The binder covers a mostly helical surface of the target, Protein S100, where nonpolar side chains lie among acidic and basic ones. The binder is a minibinder of 83 residues. All structures and binding effects described here come from computation, not from experiment.

Target sequence: MASQLESAMESLIRVFHNYSCQEGDKYKLSNVELKSLLQNELGDFLGSKDPLLVEKIMNDLDKDHDGEVDFKEFVILVATLTVACNDSNMLCRGIGEGM

Starting binder: NLFWDSLSPRERRFLAAFYSPEDRRRYFGPIMDGAQMFRQLLNFKRRFKRRNPGASFSDTVMALLRFGRIYMRAMEAQRAALQ

In silico complex, binder last:
């Protein structure tokens, strides 16, 4: 029986592979795949904070990357977003309707 | 301090704005690992917001992203140096 944390980790891995397996290196996200992941999985939340945030993230990653994001870099991105949300006005829409 | 010594001058200038020499010993010990990463991100966010109380969510995300990437690169460099 998987704990909530184990289920979250499985979902994170699954989401990464759903997008990384579409083209090119199946174990890395291209810029196109990463942008699609952010827009499809987090687009409502990120857009509500800053309609340009996805583009800001993509531009920053382009400056410091070879154009592909491995799972380790993806985890860093998720961790930064999680920590940025860790206060009273953070991401609560995903914990059921109304809260 | 093996972590701090592995930083580039640009990375060092970025982090020095948020961490005093004493903080560097306290929060960036001789061996850094991934198990501490979430704690370090929370600590950096606190320091960033203290220095930038008007920072937007997006500003905070971009700063945290930069910190996290520096942390991971330095941790891997530290691990390689210990081999």
């Amino acid at each position: 029986m998987a704990s909530q944390l184990e289920s979250a980790m499985e979902s994170l891995i699954r989401v990464f592979h759903n997008y990384s397996c579409q083209e090119g290196d199946k174990y890395k996200l291209s810029n196109v795949e990463l942008k699609s992941l952010l827009q499809n999985e987090l687009g409502d939340f990120l857009g509500s904070k800053d309609p340009l945030l996805v583009e800001k993230i993509m531009n920053d990653l382009d400056k410091d990357h070879d154009g592909e994001v491995d799972f380790k870099e993806f985890v860093i991105l998720v961790a930064t977003l999680t920590v940025a949300c860790n206060d009273s006005n953070m991401l609560c829409r995903g914990i059921g309707e109304g809260m | 301090n093996l972590f701090w010594d592995s930083l580039s001058p640009r990375e060092r200038r970025f982090l020095a704005a948020f961490y005093s020499p004493e903080d560097r010993r306290r929060y960036f010990g001789p061996i850094m690992d991934g198990a501490q990463m979430f704690r370090q991100l929370l600590n950096f966010k606190r320091r960033f917001k203290r220095r930038n109380p008007g920072a937007s969510f997006s500003d905070t995300v971009m700063a945290l992203l930069r910190f996290g990437r520096i942390y991971m690169r330095a941790m891997e460099a530290q691990r390689a140096a210990l081999q």

Each mutant is made from the best design so far, called the parent, and is compared with it. Mutations are always in the binder.

Problem: The starting design has no reliable pose on the target. What do L64E and L65A, both in helix 4, do?

Solution: The modelled interaction gets weaker, and the parent stays. The mutant has no reliable pose either, so contacts cannot explain why.

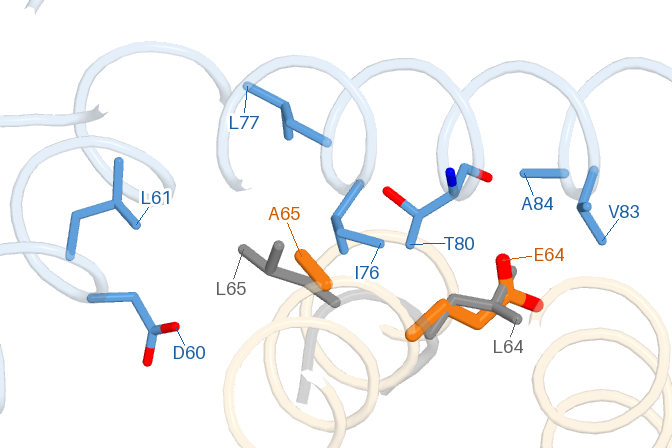
L64E and L65A appear with target L77, T80 and V83, with old side chains gray, new ones orange and target residues blue. Throughout, dashed lines are the polar contacts of just the one model drawn; the text follows the consensus of the predictions, so the two can differ.

Problem: With no pose yet to consult, what follows from P30A and L41M in helix 3?

Solution: The modelled interaction gets stronger, and both mutations are kept. A pose emerges with M41 against target A79, T80 and V83, while A30 has no stable partner. Flexible methionine may suit this patch, and removing proline may steady the helix.

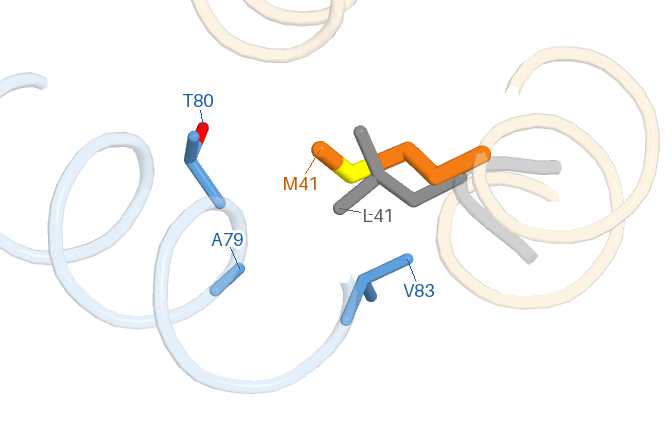
L41M is shown with target A79, T80 and V83.

Problem: In helix 4, L65 touches target L77, while R69 forms salt bridges with target D60 and D64 and a hydrogen bond to H65. How does L65F with R69E fare?

Solution: The modelled interaction becomes far weaker, so the parent stands. No dependable pose remains. Glutamate is probably repelled by the aspartates, though the bulkier phenylalanine may contribute.

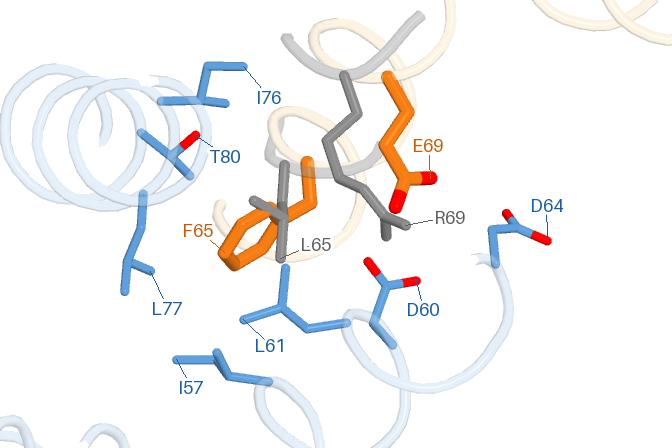
L65F and R69E are shown with target D60, D64 and L77.

Problem: Binder L64 rests on target V83 and A84, and R69 pairs with the two aspartates. What happens with L64Y and R69M?

Solution: This mutant weakens the modelled interaction and is dropped. Y64 hydrogen-bonds to target D87, and M69 touches target L61, E73 and I76. These gains apparently cannot offset losing R69's salt bridges and some packing by binder F38 and M41.

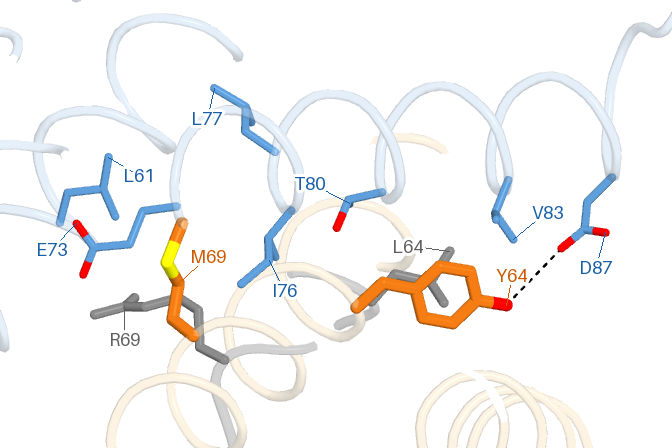
R69M and L64Y appear with target L61, I76, V83 and D87.

Problem: What if L64V alone shortens the side chain facing target V83 and A84?

Solution: The modelled interaction is essentially unchanged, and leucine stays. V64 meets target T80 and V83, while binder K45 loses target A84. A smaller nonpolar residue seems tolerable here.

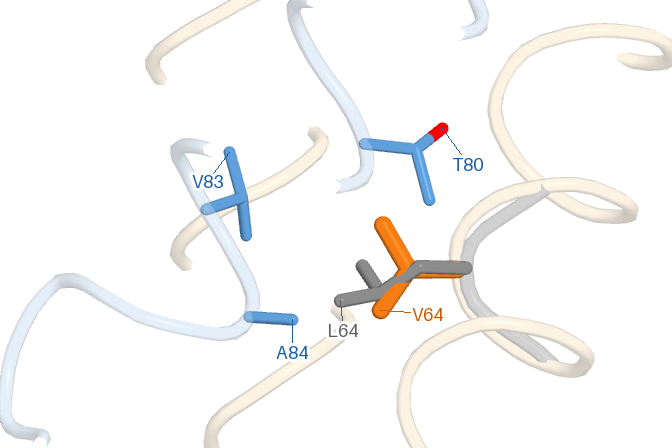
L64V is shown with target T80, V83 and A84.

Problem: F14 in helix 2 has no lasting target contact, and F38 in helix 3 touches target V83. What do F14L and F38Y bring?

Solution: A stronger modelled interaction makes this the new parent. Y38 keeps target V83 and adds a hydrogen bond to N86. The pose shifts, bringing binder Y27 onto target I13 and F71, and binder F28 onto target M9. The broader packing may explain the gain, but neither mutation is tested alone.

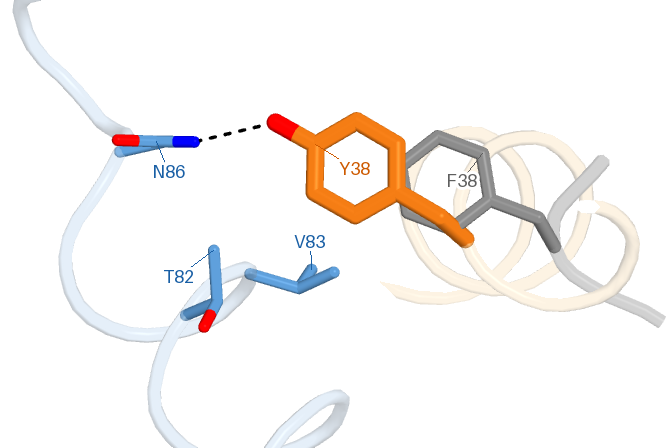
F38Y appears with target V83 and N86.

Problem: S6 in helix 1 has no regular partner on the target. Does S6N matter?

Solution: The modelled interaction stays about level, so serine remains. N6 finds no partner either, which probably explains the indifference.

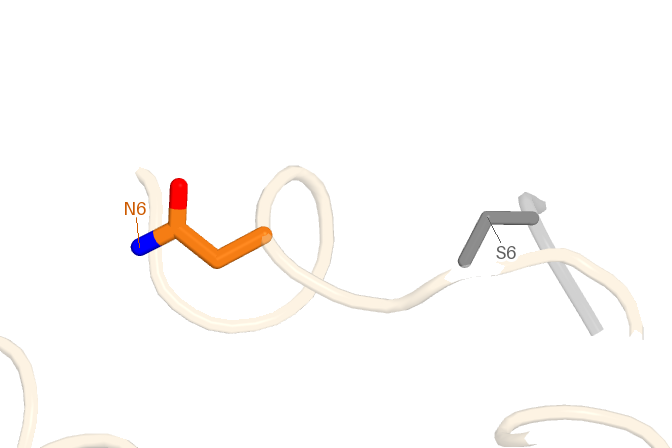
S6N is shown with the old binder laid onto the new pose and no target residue close enough to draw.

Problem: F28 in helix 3 lies against target M9 and I13, and M72 in helix 4 against target K72 and I76. What comes of F28D with M72E?

Solution: The modelled interaction weakens sharply, and both are discarded. The pose becomes uncertain. A likely cause is the cost of stripping water from carboxylates to place them against nonpolar side chains.

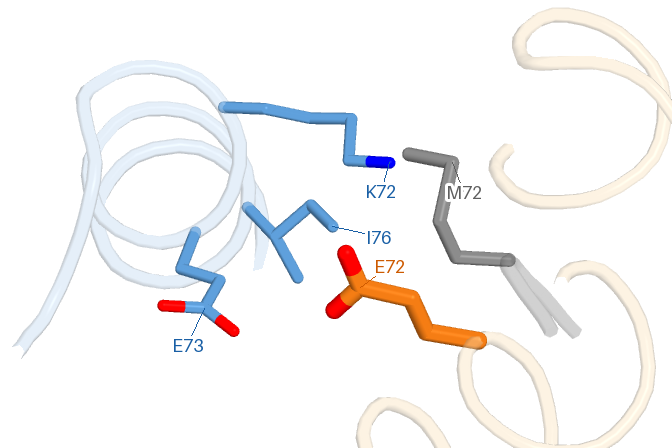
M72E appears with target K72, E73 and I76.

Problem: F3 in helix 1 grazes target L5, and G68 in helix 4 just reaches target I76. How do F3R and G68F perform?

Solution: They leave the modelled interaction much weaker and are rejected. No clear pose survives. Glycine may permit a close approach that a ring blocks, although F3R could also matter.

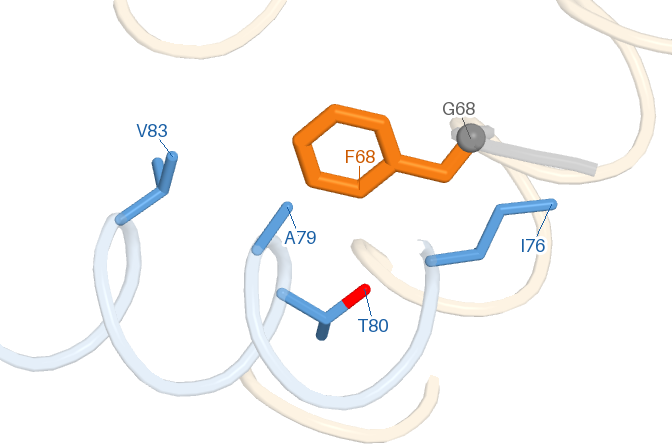
G68F is shown with target I76, A79 and T80.

Problem: In helix 3, M41 covers target A79, T80 and V83, and K45 hydrogen-bonds to the backbone of V83. What is the effect of M41T with K45E?

Solution: The modelled interaction gets far weaker, and the parent is retained. Both new residues touch only target V83, and binder Y38 loses its hydrogen bond. Threonine probably lacks the reach, while glutamate cannot donate a hydrogen bond to a backbone carbonyl.

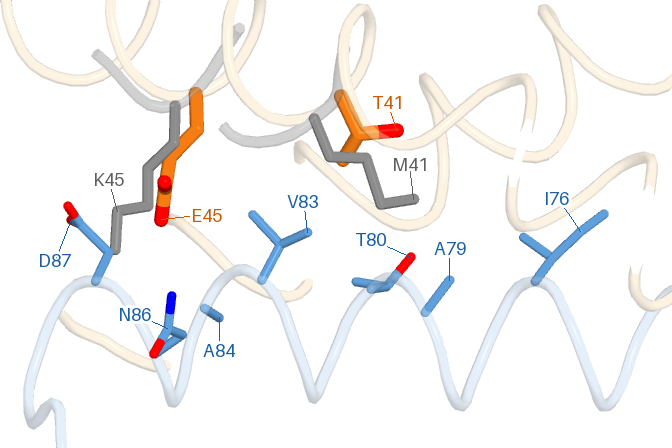
K45E and M41T appear with target A79, T80 and V83.

Problem: In helix 3, A30 now touches target F71 and K72, and L42 touches target V83. What do A30P and L42R do?

Solution: The result is a weaker modelled interaction, so neither is kept. R42 still meets V83, but the pose moves: P30 has no steady partner, binder Y27 leaves target I13 and F71, and binder F28 leaves target M9. Proline may distort this stretch of helix.

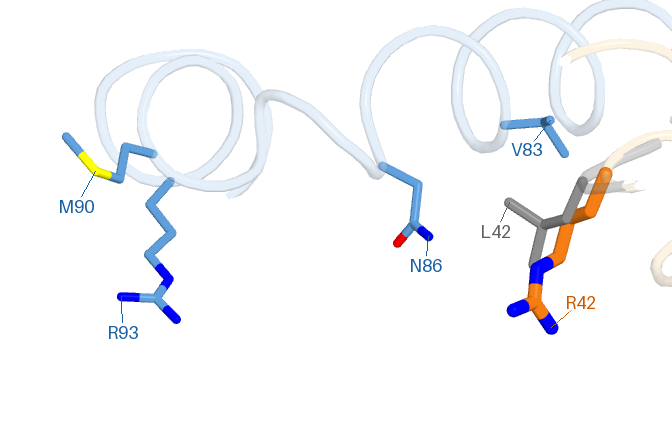
L42R is shown with target V83, N86 and R93.

Problem: Binder L64 now contacts target T80, V83 and A84, while G68 skims target I76. How does L64V with G68Y turn out?

Solution: The modelled interaction is much weaker, and the mutant is set aside. It has no trustworthy pose. Since L64V was neutral in an earlier parent, tyrosine is the likelier cause, again suggesting little room at position 68.

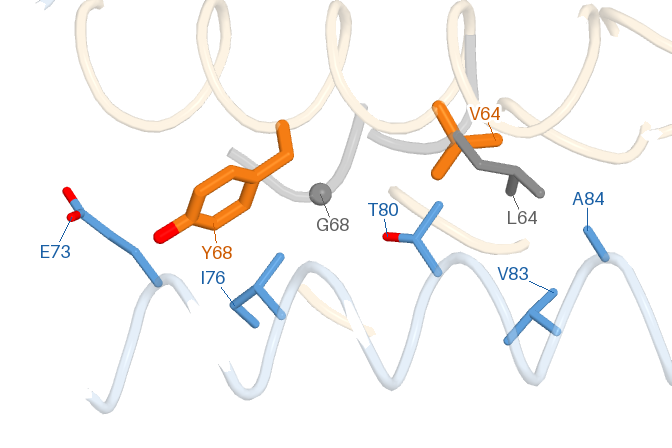
L64V and G68Y appear with target I76, T80 and V83.

Problem: Binder A30 sits against target F71 and K72, and M72 against target K72 and I76. What follows from A30G and M72H?

Solution: Together they greatly weaken the modelled interaction and are dropped. G30 loses steady contact, H72 keeps only target I76, and a shifted pose costs binder Y27 and F28 packing. Glycine may loosen the helix, and polar histidine may replace methionine poorly.

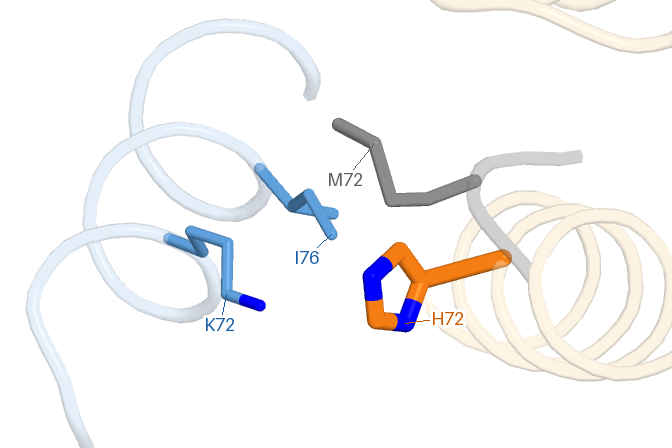
M72H is shown with target K72 and I76.

Problem: In helix 3, G34 brushes target V75, and K49 has no consistent contact. What happens with G34V and K49R?

Solution: The modelled interaction strengthens, and both carry forward. V34 nestles against target V75 and I76, while R49 has no stable partner. Binder I31 gains target V75, F18 gains target H17, and D33 pairs with target K72, though Y38 loses its hydrogen bond. Valine plausibly fills a nonpolar gap, but its effect is not isolated.

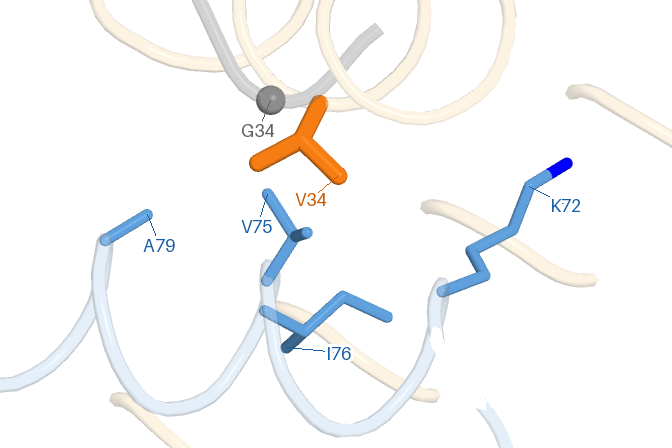
G34V appears with target V75 and I76.

Problem: Binder F18, in a loop, touches target H17, while R26 in helix 3 lacks a steady partner. What do F18L and R26Y change?

Solution: The modelled interaction hardly moves, and the parent stays. L18 still touches H17, Y26 reaches target F71, and binder R66 pairs with target D60. Added contacts evidently need not improve predicted binding.

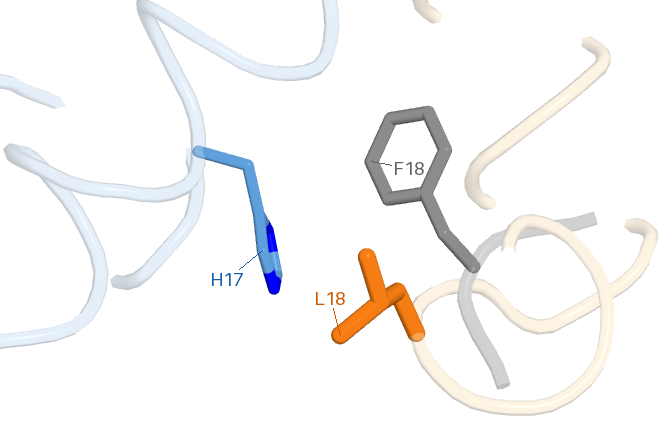
F18L is shown with target H17, the old binder laid onto the new pose.

Problem: Binder Y27 in helix 3 lies on target I13 and F71, and M72 on target K72 and I76. How do Y27L and M72F fare?

Solution: The modelled interaction gets far weaker, and neither is adopted. Both new residues keep the same partners, so the contacts do not explain the loss. Side-chain shape may matter beyond nonpolar character.

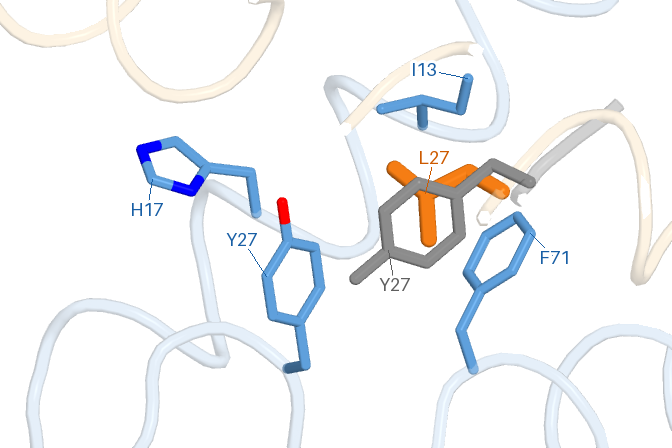
Binder Y27L appears with target I13, H17 and F71.

Problem: In helix 4, R69 bridges to target D60 and D64 and lies along L61 and I76, while E76 pairs with target K72. What results from R69K with E76R?

Solution: A weaker modelled interaction leaves the parent in place. K69 keeps the salt bridges but loses the packing, and R76 has no lasting contact. Both lysine's shorter reach and a positive charge near target K72 may hurt.

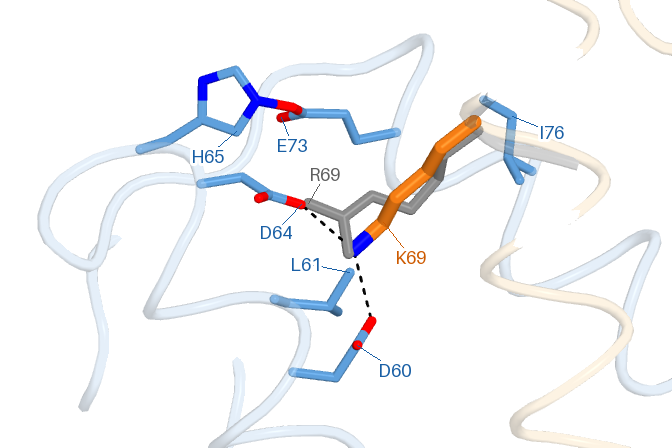
R69K is shown with target D60, L61, D64 and I76.

Problem: Binder F18 rests on target H17. What does F18E alone do to predicted binding?

Solution: The modelled interaction gets stronger, and E18 joins the parent. It only grazes target H17 and K26, so longer-range attraction to that lysine is one possible reason. Binder R66 also pairs with target D60, but that bridge appears in unimproved mutants too.

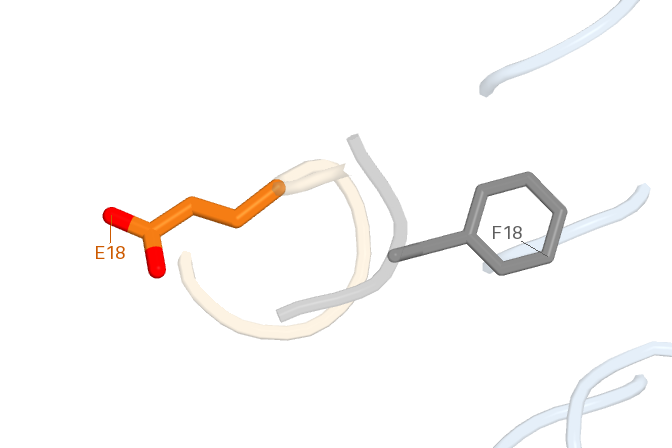
F18E is shown with the old binder laid onto the new pose and no target residue near enough to draw.

Problem: M32 in helix 3 lightly touches target M9, and V61 in helix 4 contacts target L81. What comes of M32V with V61Y?

Solution: The modelled interaction weakens, and both are discarded. V32 has no stable contact, while Y61 reaches target I57, T80, L81 and A84 and hydrogen-bonds to the L77 backbone. Binder I31, M41 and L64 each lose packing, suggesting that the large ring disturbs the fit elsewhere.

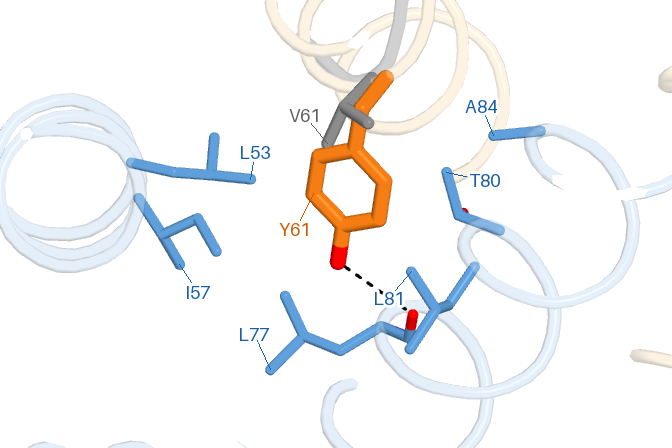
V61Y appears with target I57, L77, T80, L81 and A84.

The best design overall is the F18E mutant, which also carries F14L, P30A, G34V, F38Y, L41M and K49R. Its modelled interaction is far stronger than the starting design's, and its interface is predicted with confidence.

Final binder: NLFWDSLSPRERRLLAAEYSPEDRRRYFGAIMDVAQMYRQMLNFKRRFRRRNPGASFSDTVMALLRFGRIYMRAMEAQRAALQ

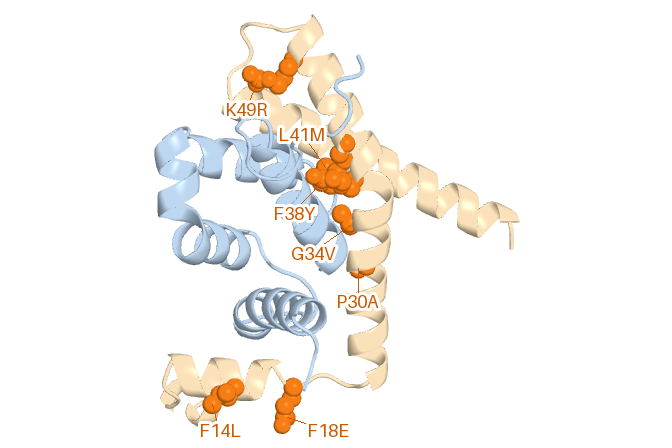
The final complex shows the target in pale blue and the binder in pale orange, with side chains that differ from the start as orange spheres.

The predictions favor a binder whose helices 3 and 4 lay well-fitted nonpolar side chains along the target helix from F71 to A84. On the binder, that means valine at 34, methionine at 41 and 72, tyrosine at 38, and aliphatic residues at 61, 64 and 65. Aromatic binder Y27 and F28 extend the interface over target M9, I13 and F71, with alanine nearby at binder position 30.

Around this core, the predictions favor complementary polar groups: binder R69 facing target D60 and D64, binder D33 and E76 facing target K72, binder K45 at the backbone of target V83, and glutamate at binder position 18. They argue against acids at binder positions 28, 45, 64, 69 and 72, rings at 61, 68 and 72, and proline or glycine at 30. Most of these preferences come from paired mutations, so each position's share remains an inference.